Q: What surface does the binder cover on DinB, the bacterial damage-inducible protein?

A: It is a largely helical face, with a hydrophobic patch beside a cluster of histidines and positively charged loops along the edges.

Q: The target's sequence is MQDQLLETWRIHNRINLYLLAAINPEALAACLTKKGRNVADQFAHLHNVRLMWLSVAAPDLVVGLEKIEKGTLLSPTELEFALAASGEAMEKLLQRGIDTGKIKGFKPNVTAFLGYVISHESHHRGQIMLTLKLAGQMVDKKVQFGMWEWGTR

The starting design, a 73-residue minibinder, is MKLTEDELVELIQRAFDRLDDDSDEDEVVEEILDLFREYDDEDGALEVLIAVVEDRDDDAEKVFYRVIDAAFQ

Predicted starting complex, target first:
Amino acid sequence: MQDQLLETWRIHNRINLYLLAAINPEALAACLTKKGRNVADQFAHLHNVRLMWLSVAAPDLVVGLEKIEKGTLLSPTELEFALAASGEAMEKLLQRGIDTGKIKGFKPNVTAFLGYVISHESHHRGQIMLTLKLAGQMVDKKVQFGMWEWGTR
Amino acid sequence: MKLTEDELVELIQRAFDRLDDDSDEDEVVEEILDLFREYDDEDGALEVLIAVVEDRDDDAEKVFYRVIDAAFQ
């Protein structure tokens, strides 16, 4: 049962990485609104919020992870590395939550925490997809459908 | 008498709104720590703090980490 919580997080993070890898690097600068986050900043935001939770609940797991400053020109590979690294740290946090029965700074339970962070990141992924569509930079339909193939990614 | 969750959200947002003006960062940090002591639900207060900070600027994030260091480490 606990293995399914960790597997769910791993799949979710691989879906984010799968999408990121398919985005044309030029589209990383696209914005939905002039004052909002561009696509790169949206992925960076996912990473930065993970670091906030790690800093509260497992400060040792945030050692060596760096916040991505807004407007930093990261390559797709640098964004992928950051999301993979913070994703691994979040997995370790989830394992600790399973072992101890709680995530410091969160209620009511570890399963709800998993749902909360996936919901938050999926919210921003929706904004990324809308931004790409309006910019004429949407990923191929194979990728669009592939994000829903949780048994494959 | 303890704060409600709605009151905590409002007071934390007002503290961060002052950070954008001439407010001393140290004063904002201390105000948030006082709110945490009054709220009497540490996990609830942390969730609210993260929710407020995540859509704000780098100055707000700096305050967040200072509050975490002072309150928990």

How are the designs judged?

A: Every structure and outcome here is computed, so better and poorer refer to predicted interfaces and not to measured affinity. Each variant is built on the running best and compared with it. The starting design has no reliably predicted position on the target.

Q: Round one puts aspartate in place of Glu61 and tyrosine in place of Phe64. What happens?

A: The result is a poorer predicted binder. These substitutions in the binder's fourth helix shorten an acid and add a hydroxyl to a ring. Neither design docks convincingly, so contacts cannot explain the drop.

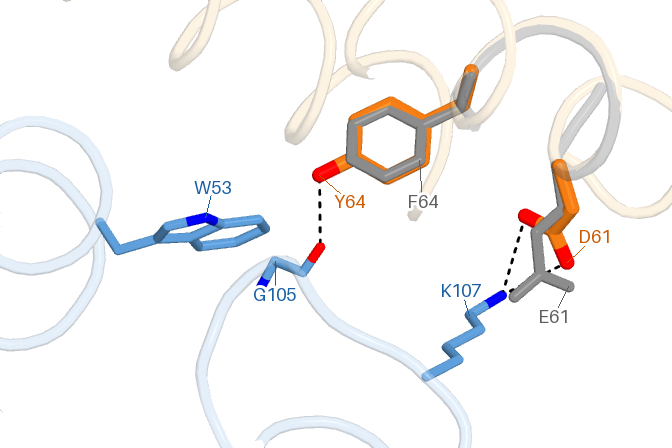
Aspartate at 61 and tyrosine at 64 with the target's Trp53, Gly105 and Lys107, the old binder overlaid on the new pose (old side chains gray, new orange, target blue). These views use one predicted model apiece and draw its polar contacts as dashes; only those that persist from model to model count as bonds in the text.

Q: What about tyrosine in place of Asp43 and threonine in place of Ile50?

A: This too is a poorer predicted binder. The third helix trades an acid for a ring and a hydrophobic side chain for a smaller, polar one, but there is no dependable pose to interpret.

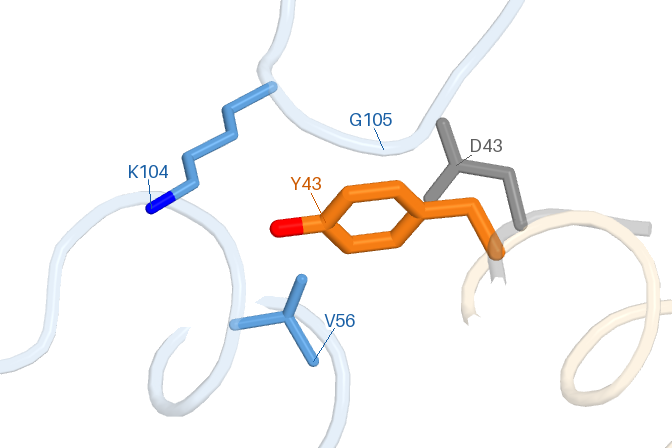
Tyrosine at 43 with the target's Val56, Lys104 and Gly105, the old binder overlaid on the new pose.

Q: And histidine in place of Asp43, with serine in place of Asp55?

A: Again the variant is a poorer predicted binder. Removing these acids from the third helix leaves the docking uncertain and the cause unclear. The starting design remains the running best.

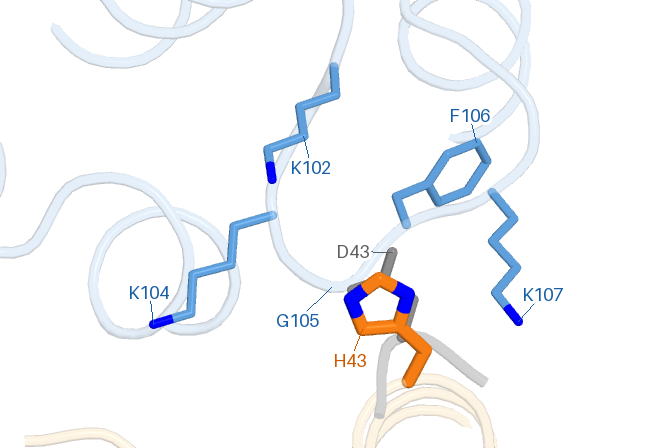
Histidine at 43 with the target's Lys102, Lys104, Gly105, Phe106 and Lys107.

Q: Round four has tryptophan in place of Tyr65 and arginine in place of Phe72. How does it fare?

A: It is a far better predicted binder and becomes the running best. A well-defined pose appears, with both positions on the fourth helix. Trp65 rests against the target's Leu51, Met52, Ser55 and Lys67, while Arg72 only grazes Ser55. The broad indole ring plausibly suits that largely nonpolar surface, though the substitutions' effects cannot be separated.

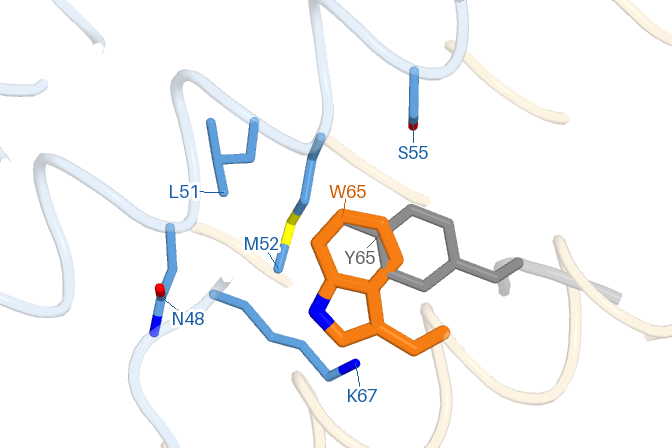
Tryptophan at 65 with the target's Asn48, Leu51, Met52, Ser55 and Lys67.

Q: Next come leucine in place of Ile50, asparagine in place of Asp58 and valine in place of Glu61.

A: That design is a much poorer predicted binder, and its placement becomes uncertain. In the running best, Ile50 sits against the target's Met52, Trp53 and Val56. Asp58 and Glu61, on the fourth helix, form salt bridges with the target's Arg37, and Glu61 also hydrogen-bonds to His45 and Asn48. Valine can make none of those polar bonds, but any of the substitutions could contribute.

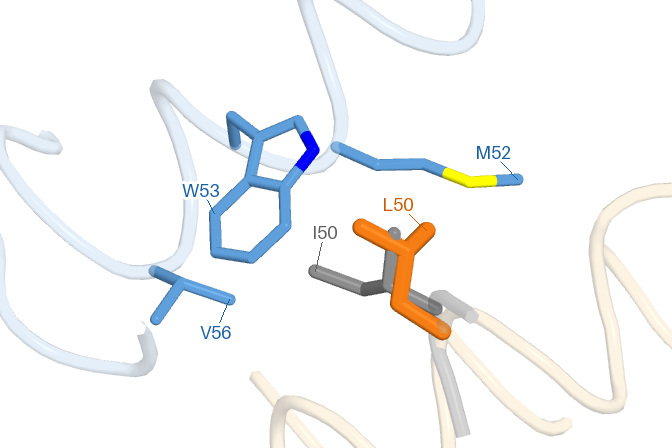
Leucine at 50 with the target's Met52, Trp53 and Val56.

Q: What follows from tyrosine in place of Arg56 and isoleucine in place of Glu61?

A: It is a far poorer predicted binder, again without a trustworthy pose. Arg56, in a binder loop, hydrogen-bonds to the target's Arg37 through its backbone, which tyrosine could in principle also do. Isoleucine cannot replace the carboxylate of Glu61, making that substitution the likelier cause.

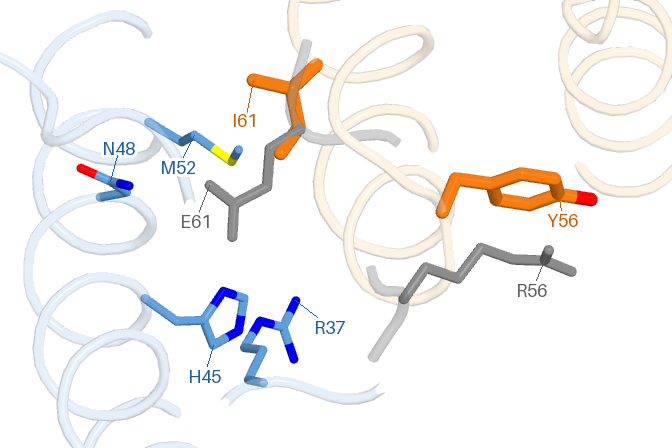
Isoleucine at 61 and tyrosine at 56 with the target's Arg37, His45, Asn48 and Met52.

Q: Round seven combines serine in place of Ile50, tyrosine in place of Asp59 and leucine in place of Phe64.

A: The combination is a much poorer predicted binder and no longer docks reliably. Ile50 and Phe64 both lean on the target's Met52 in the running best, and Asp59 pairs with its Lys70. Smaller side chains may leave the hydrophobic patch poorly covered, although the acid is removed at the same time.

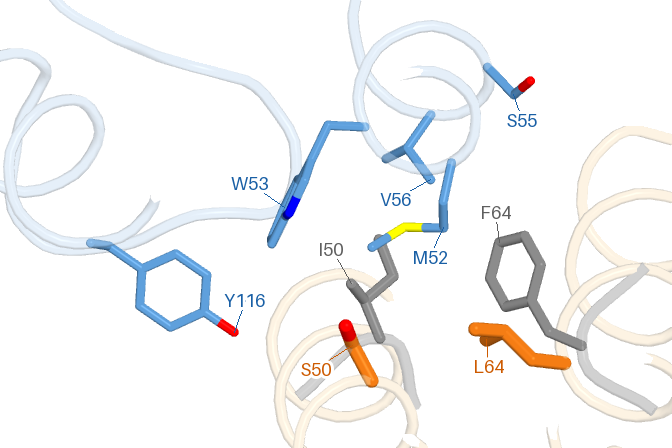
Serine at 50 and leucine at 64 with the target's Met52, Trp53, Ser55, Val56 and Tyr116.

Q: What does alanine do in place of both Glu54 and Asp59?

A: The variant is an essentially unchanged predicted binder, so the running best stays. Position 54, on the third helix, loses its hydrogen bond and packing with the target's Tyr116, yet keeps its backbone hydrogen bonds to His45, His120 and His124. Position 59 gives up its salt bridge to Lys70. Both acidic side chains appear dispensable.

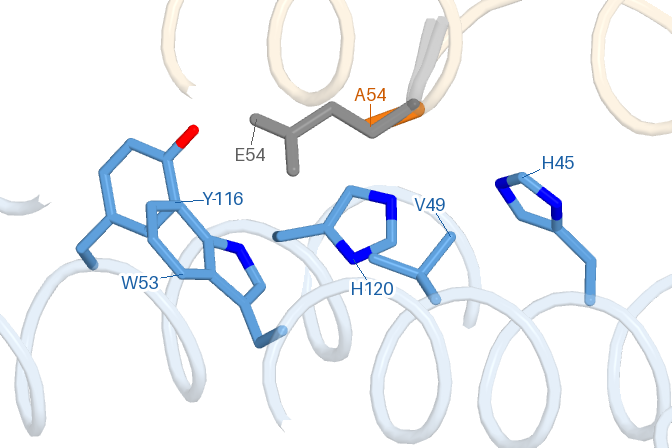
Alanine at 54 with the target's His45, Val49, Trp53, Tyr116 and His120.

Q: And glutamate in place of Asp55, with proline in place of Asp57?

A: That is a far poorer predicted binder. Glu55 retains the hydrogen bond to the target's His123, and loop position 57 still just brushes Arg37. Nearby, the binder's Glu54 gains a hydrogen bond to Trp53 but loses its backbone bond to His120. A longer acid or a rigid proline may disturb this turn, though such modest contact changes hardly explain so large a drop.

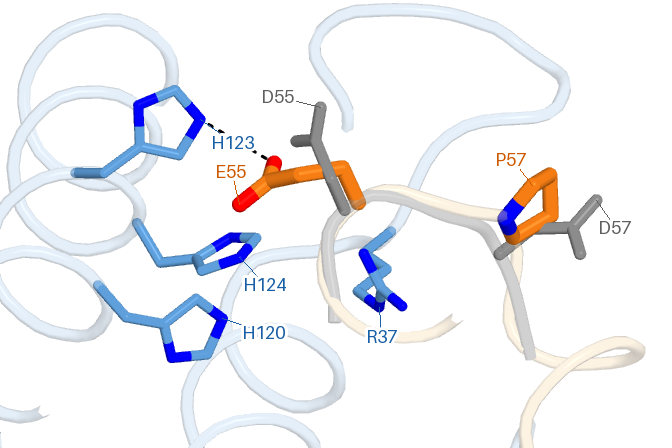
Glutamate at 55 and proline at 57 with the target's Arg37, His120, His123 and His124.

Q: Round ten uses aspartate in place of Glu47, glutamine in place of Asp58 and asparagine in place of Trp65.

A: It is a much poorer predicted binder, with no settled pose. The substitutions shorten Glu47, which lay against the target's Gly105 and Phe106, neutralize the acid paired with Arg37, and remove the ring covering Leu51 and Met52. Losing tryptophan is a plausible cause, since small, polar asparagine is ill suited to that surface.

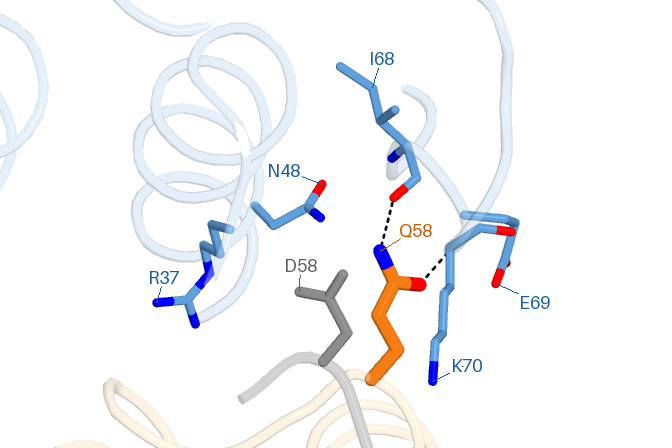
Glutamine at 58 with the target's Arg37, Asn48, Ile68, Glu69 and Lys70.

Q: How about arginine in place of Glu54 and asparagine in place of Asp58?

A: This is a poorer predicted binder. Arg54 still reaches the target's Tyr116 and His45, but the backbone bonds to His120 and His124 disappear. Asn58 stays against Lys70 without the salt bridge to Arg37, and the binder's Glu5 loses its pairing with Lys107. Bulky, positive arginine may fit badly beside the histidines, though it is not tested alone.

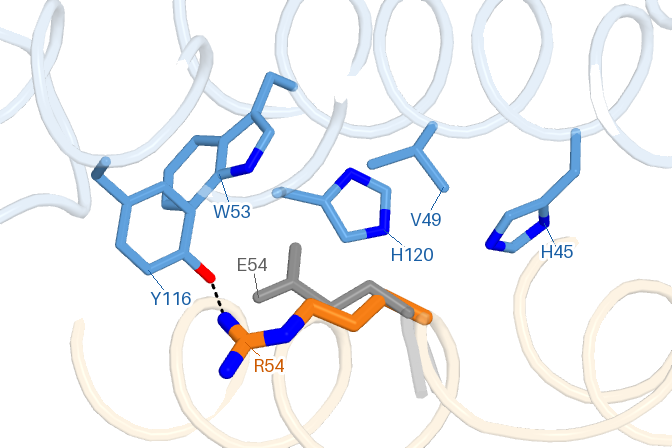
Arginine at 54 with the target's His45, Val49, Trp53, Tyr116 and His120.

Q: Round twelve pairs alanine in place of Glu54 with tyrosine in place of Asp58.

A: The pair makes a better predicted binder, and both carry into the running best. Ala54 preserves the backbone bonds to the histidines. Asp58 had paired with the target's Arg37 but sat close to the like-charged Asp41. Tyr58 instead hydrogen-bonds to Asp41 and lies against it, Glu69 and Lys70. Since alanine at 54 was part of a neutral pair earlier, tyrosine probably helps by relieving repulsion while adding packing that asparagine does not supply.

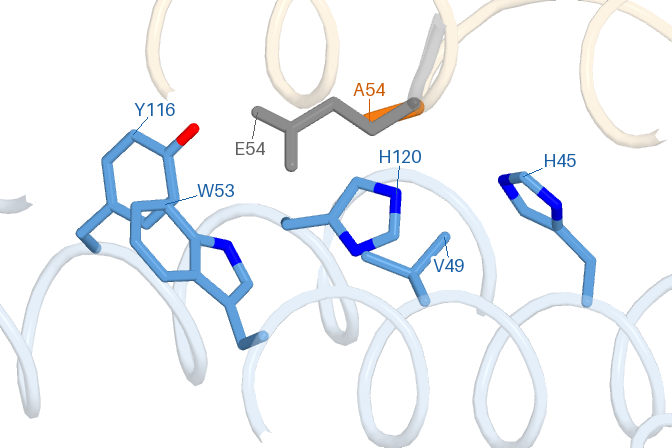
Alanine at 54 with the target's His45, Val49, Trp53, Tyr116 and His120.

Q: What comes of valine in place of Glu42, glutamine in place of Gly44 and glycine in place of Glu47?

A: The design is a far better predicted binder and takes over as the running best with all these third-helix substitutions. Position 42 makes no lasting contact either way. Gln44 reaches the target's Gly105 and Lys107, where glycine had no stable contact. Glu47 had pressed against Trp53, Gly105 and Phe106, whereas Gly47 only skims Trp53 and Gly105.

Removing a charged side chain from that aromatic surface may let the binder settle differently. Its Phe64 and Ile68 now meet Val56 and its Glu5 pairs with Lys107, although Tyr58 loses the hydrogen bond to Asp41. No single substitution can claim the gain.

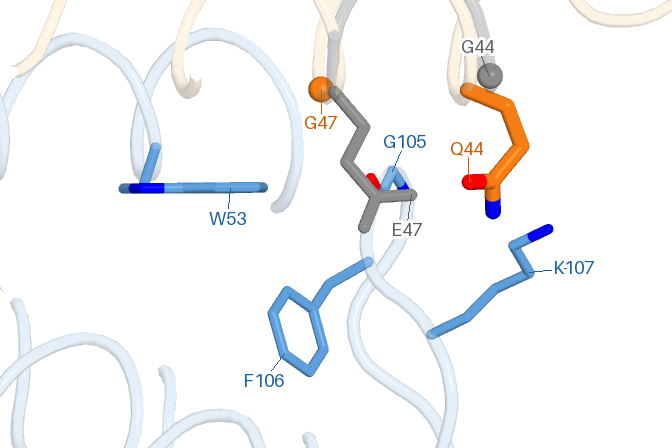
Glycine at 47 and glutamine at 44 with the target's Trp53, Gly105, Phe106 and Lys107.

Q: Round fourteen has alanine in place of Leu19 and glutamine in place of Ala51.

A: It is a comparable predicted binder and is not kept. Position 19, on the first helix, has no consistent target contact. On the third helix, Ala51 scarcely reached the target's Tyr116, while Gln51 lies against both Tyr116 and Trp53, with no evident benefit.

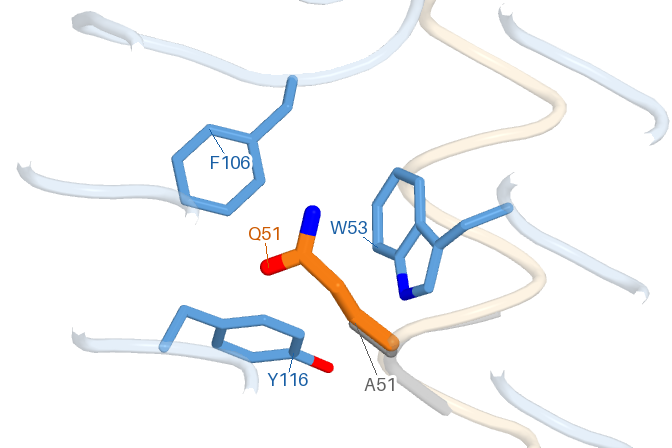
Glutamine at 51 with the target's Trp53, Phe106 and Tyr116.

Q: And glutamine in place of Ala51 together with alanine in place of Val53?

A: As a predicted binder it is about the same, so the running best holds. Gln51 makes the same contacts, while the binder's position 53 loses its packing against the target's Met52. The changes could cancel, or both could matter little.

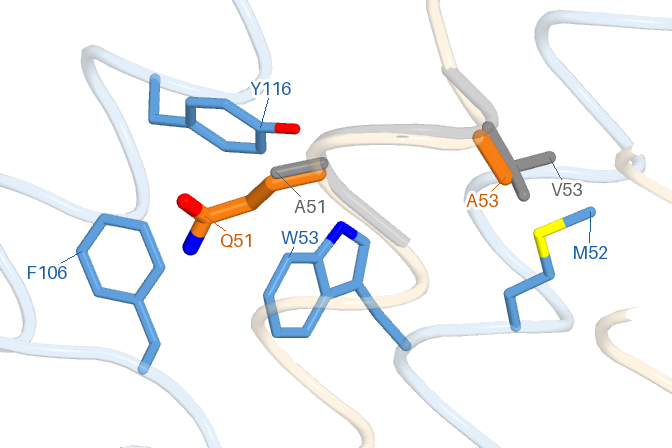
Glutamine at 51 and alanine at 53 with the target's Met52, Trp53, Phe106 and Tyr116.

Q: What about alanine in place of both Ser23 and Val53?

A: This is neither a better nor a poorer predicted binder, and it is not carried forward. Loop position 23 makes no regular target contact. The contact with Met52 goes again, this time without Gln51 to compensate, suggesting that the binder's Val53 contributes little.

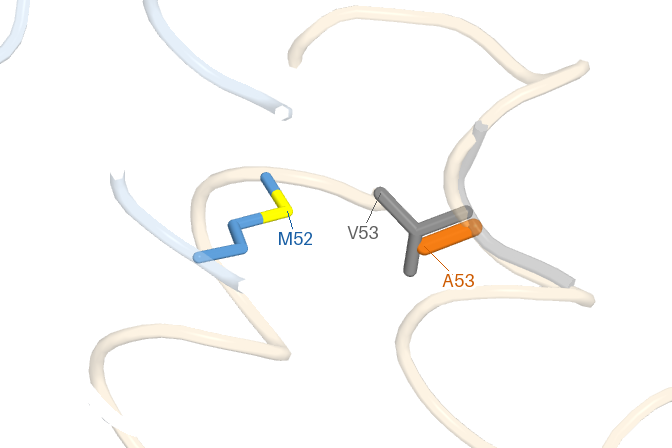
Alanine at 53 with the target's Met52.

Q: Which design is best overall?

A: The one from round thirteen, a far better predicted binder than the start, with a confidently modelled interface. It carries Val42, Gln44, Gly47, Ala54, Tyr58, Trp65 and Arg72, and its sequence is MKLTEDELVELIQRAFDRLDDDSDEDEVVEEILDLFREYDDVDQALGVLIAVVADRDYDAEKVFWRVIDAARQ

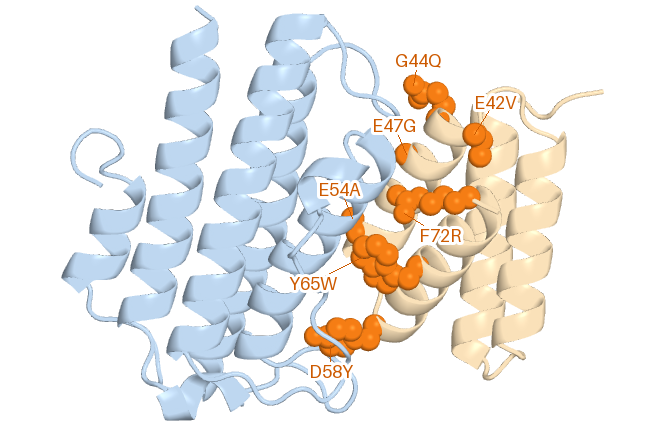
The whole final complex, with the target pale blue, the binder pale orange and side chains that differ from the start as orange spheres.

Q: So what does this target want from a binder?

A: The predictions favor substantial hydrophobic side chains over the target's patch from Leu51 to Val56, supplied by the binder's Leu46, Ile50, Phe64, Trp65 and Ile68. Beside these, they favor glutamate at binder position 61, reaching the target's Arg37, His45 and Asn48. Against the histidines, the binder's position 54 needs a well-placed backbone, for which alanine suffices, with Asp55 bonding to His123. At the edges, the favored design has tyrosine at 58 near the target's Asp41, and glutamine at 44 with glycine at 47 near its Gly105 loop.

The predictions argue against hydrophobic replacements for the binder's Glu61, smaller side chains at 50, 64 or 65, arginine at 54, and glutamate at 55 combined with proline at 57. Because every round changes more than one residue, these preferences remain inferences about individual positions.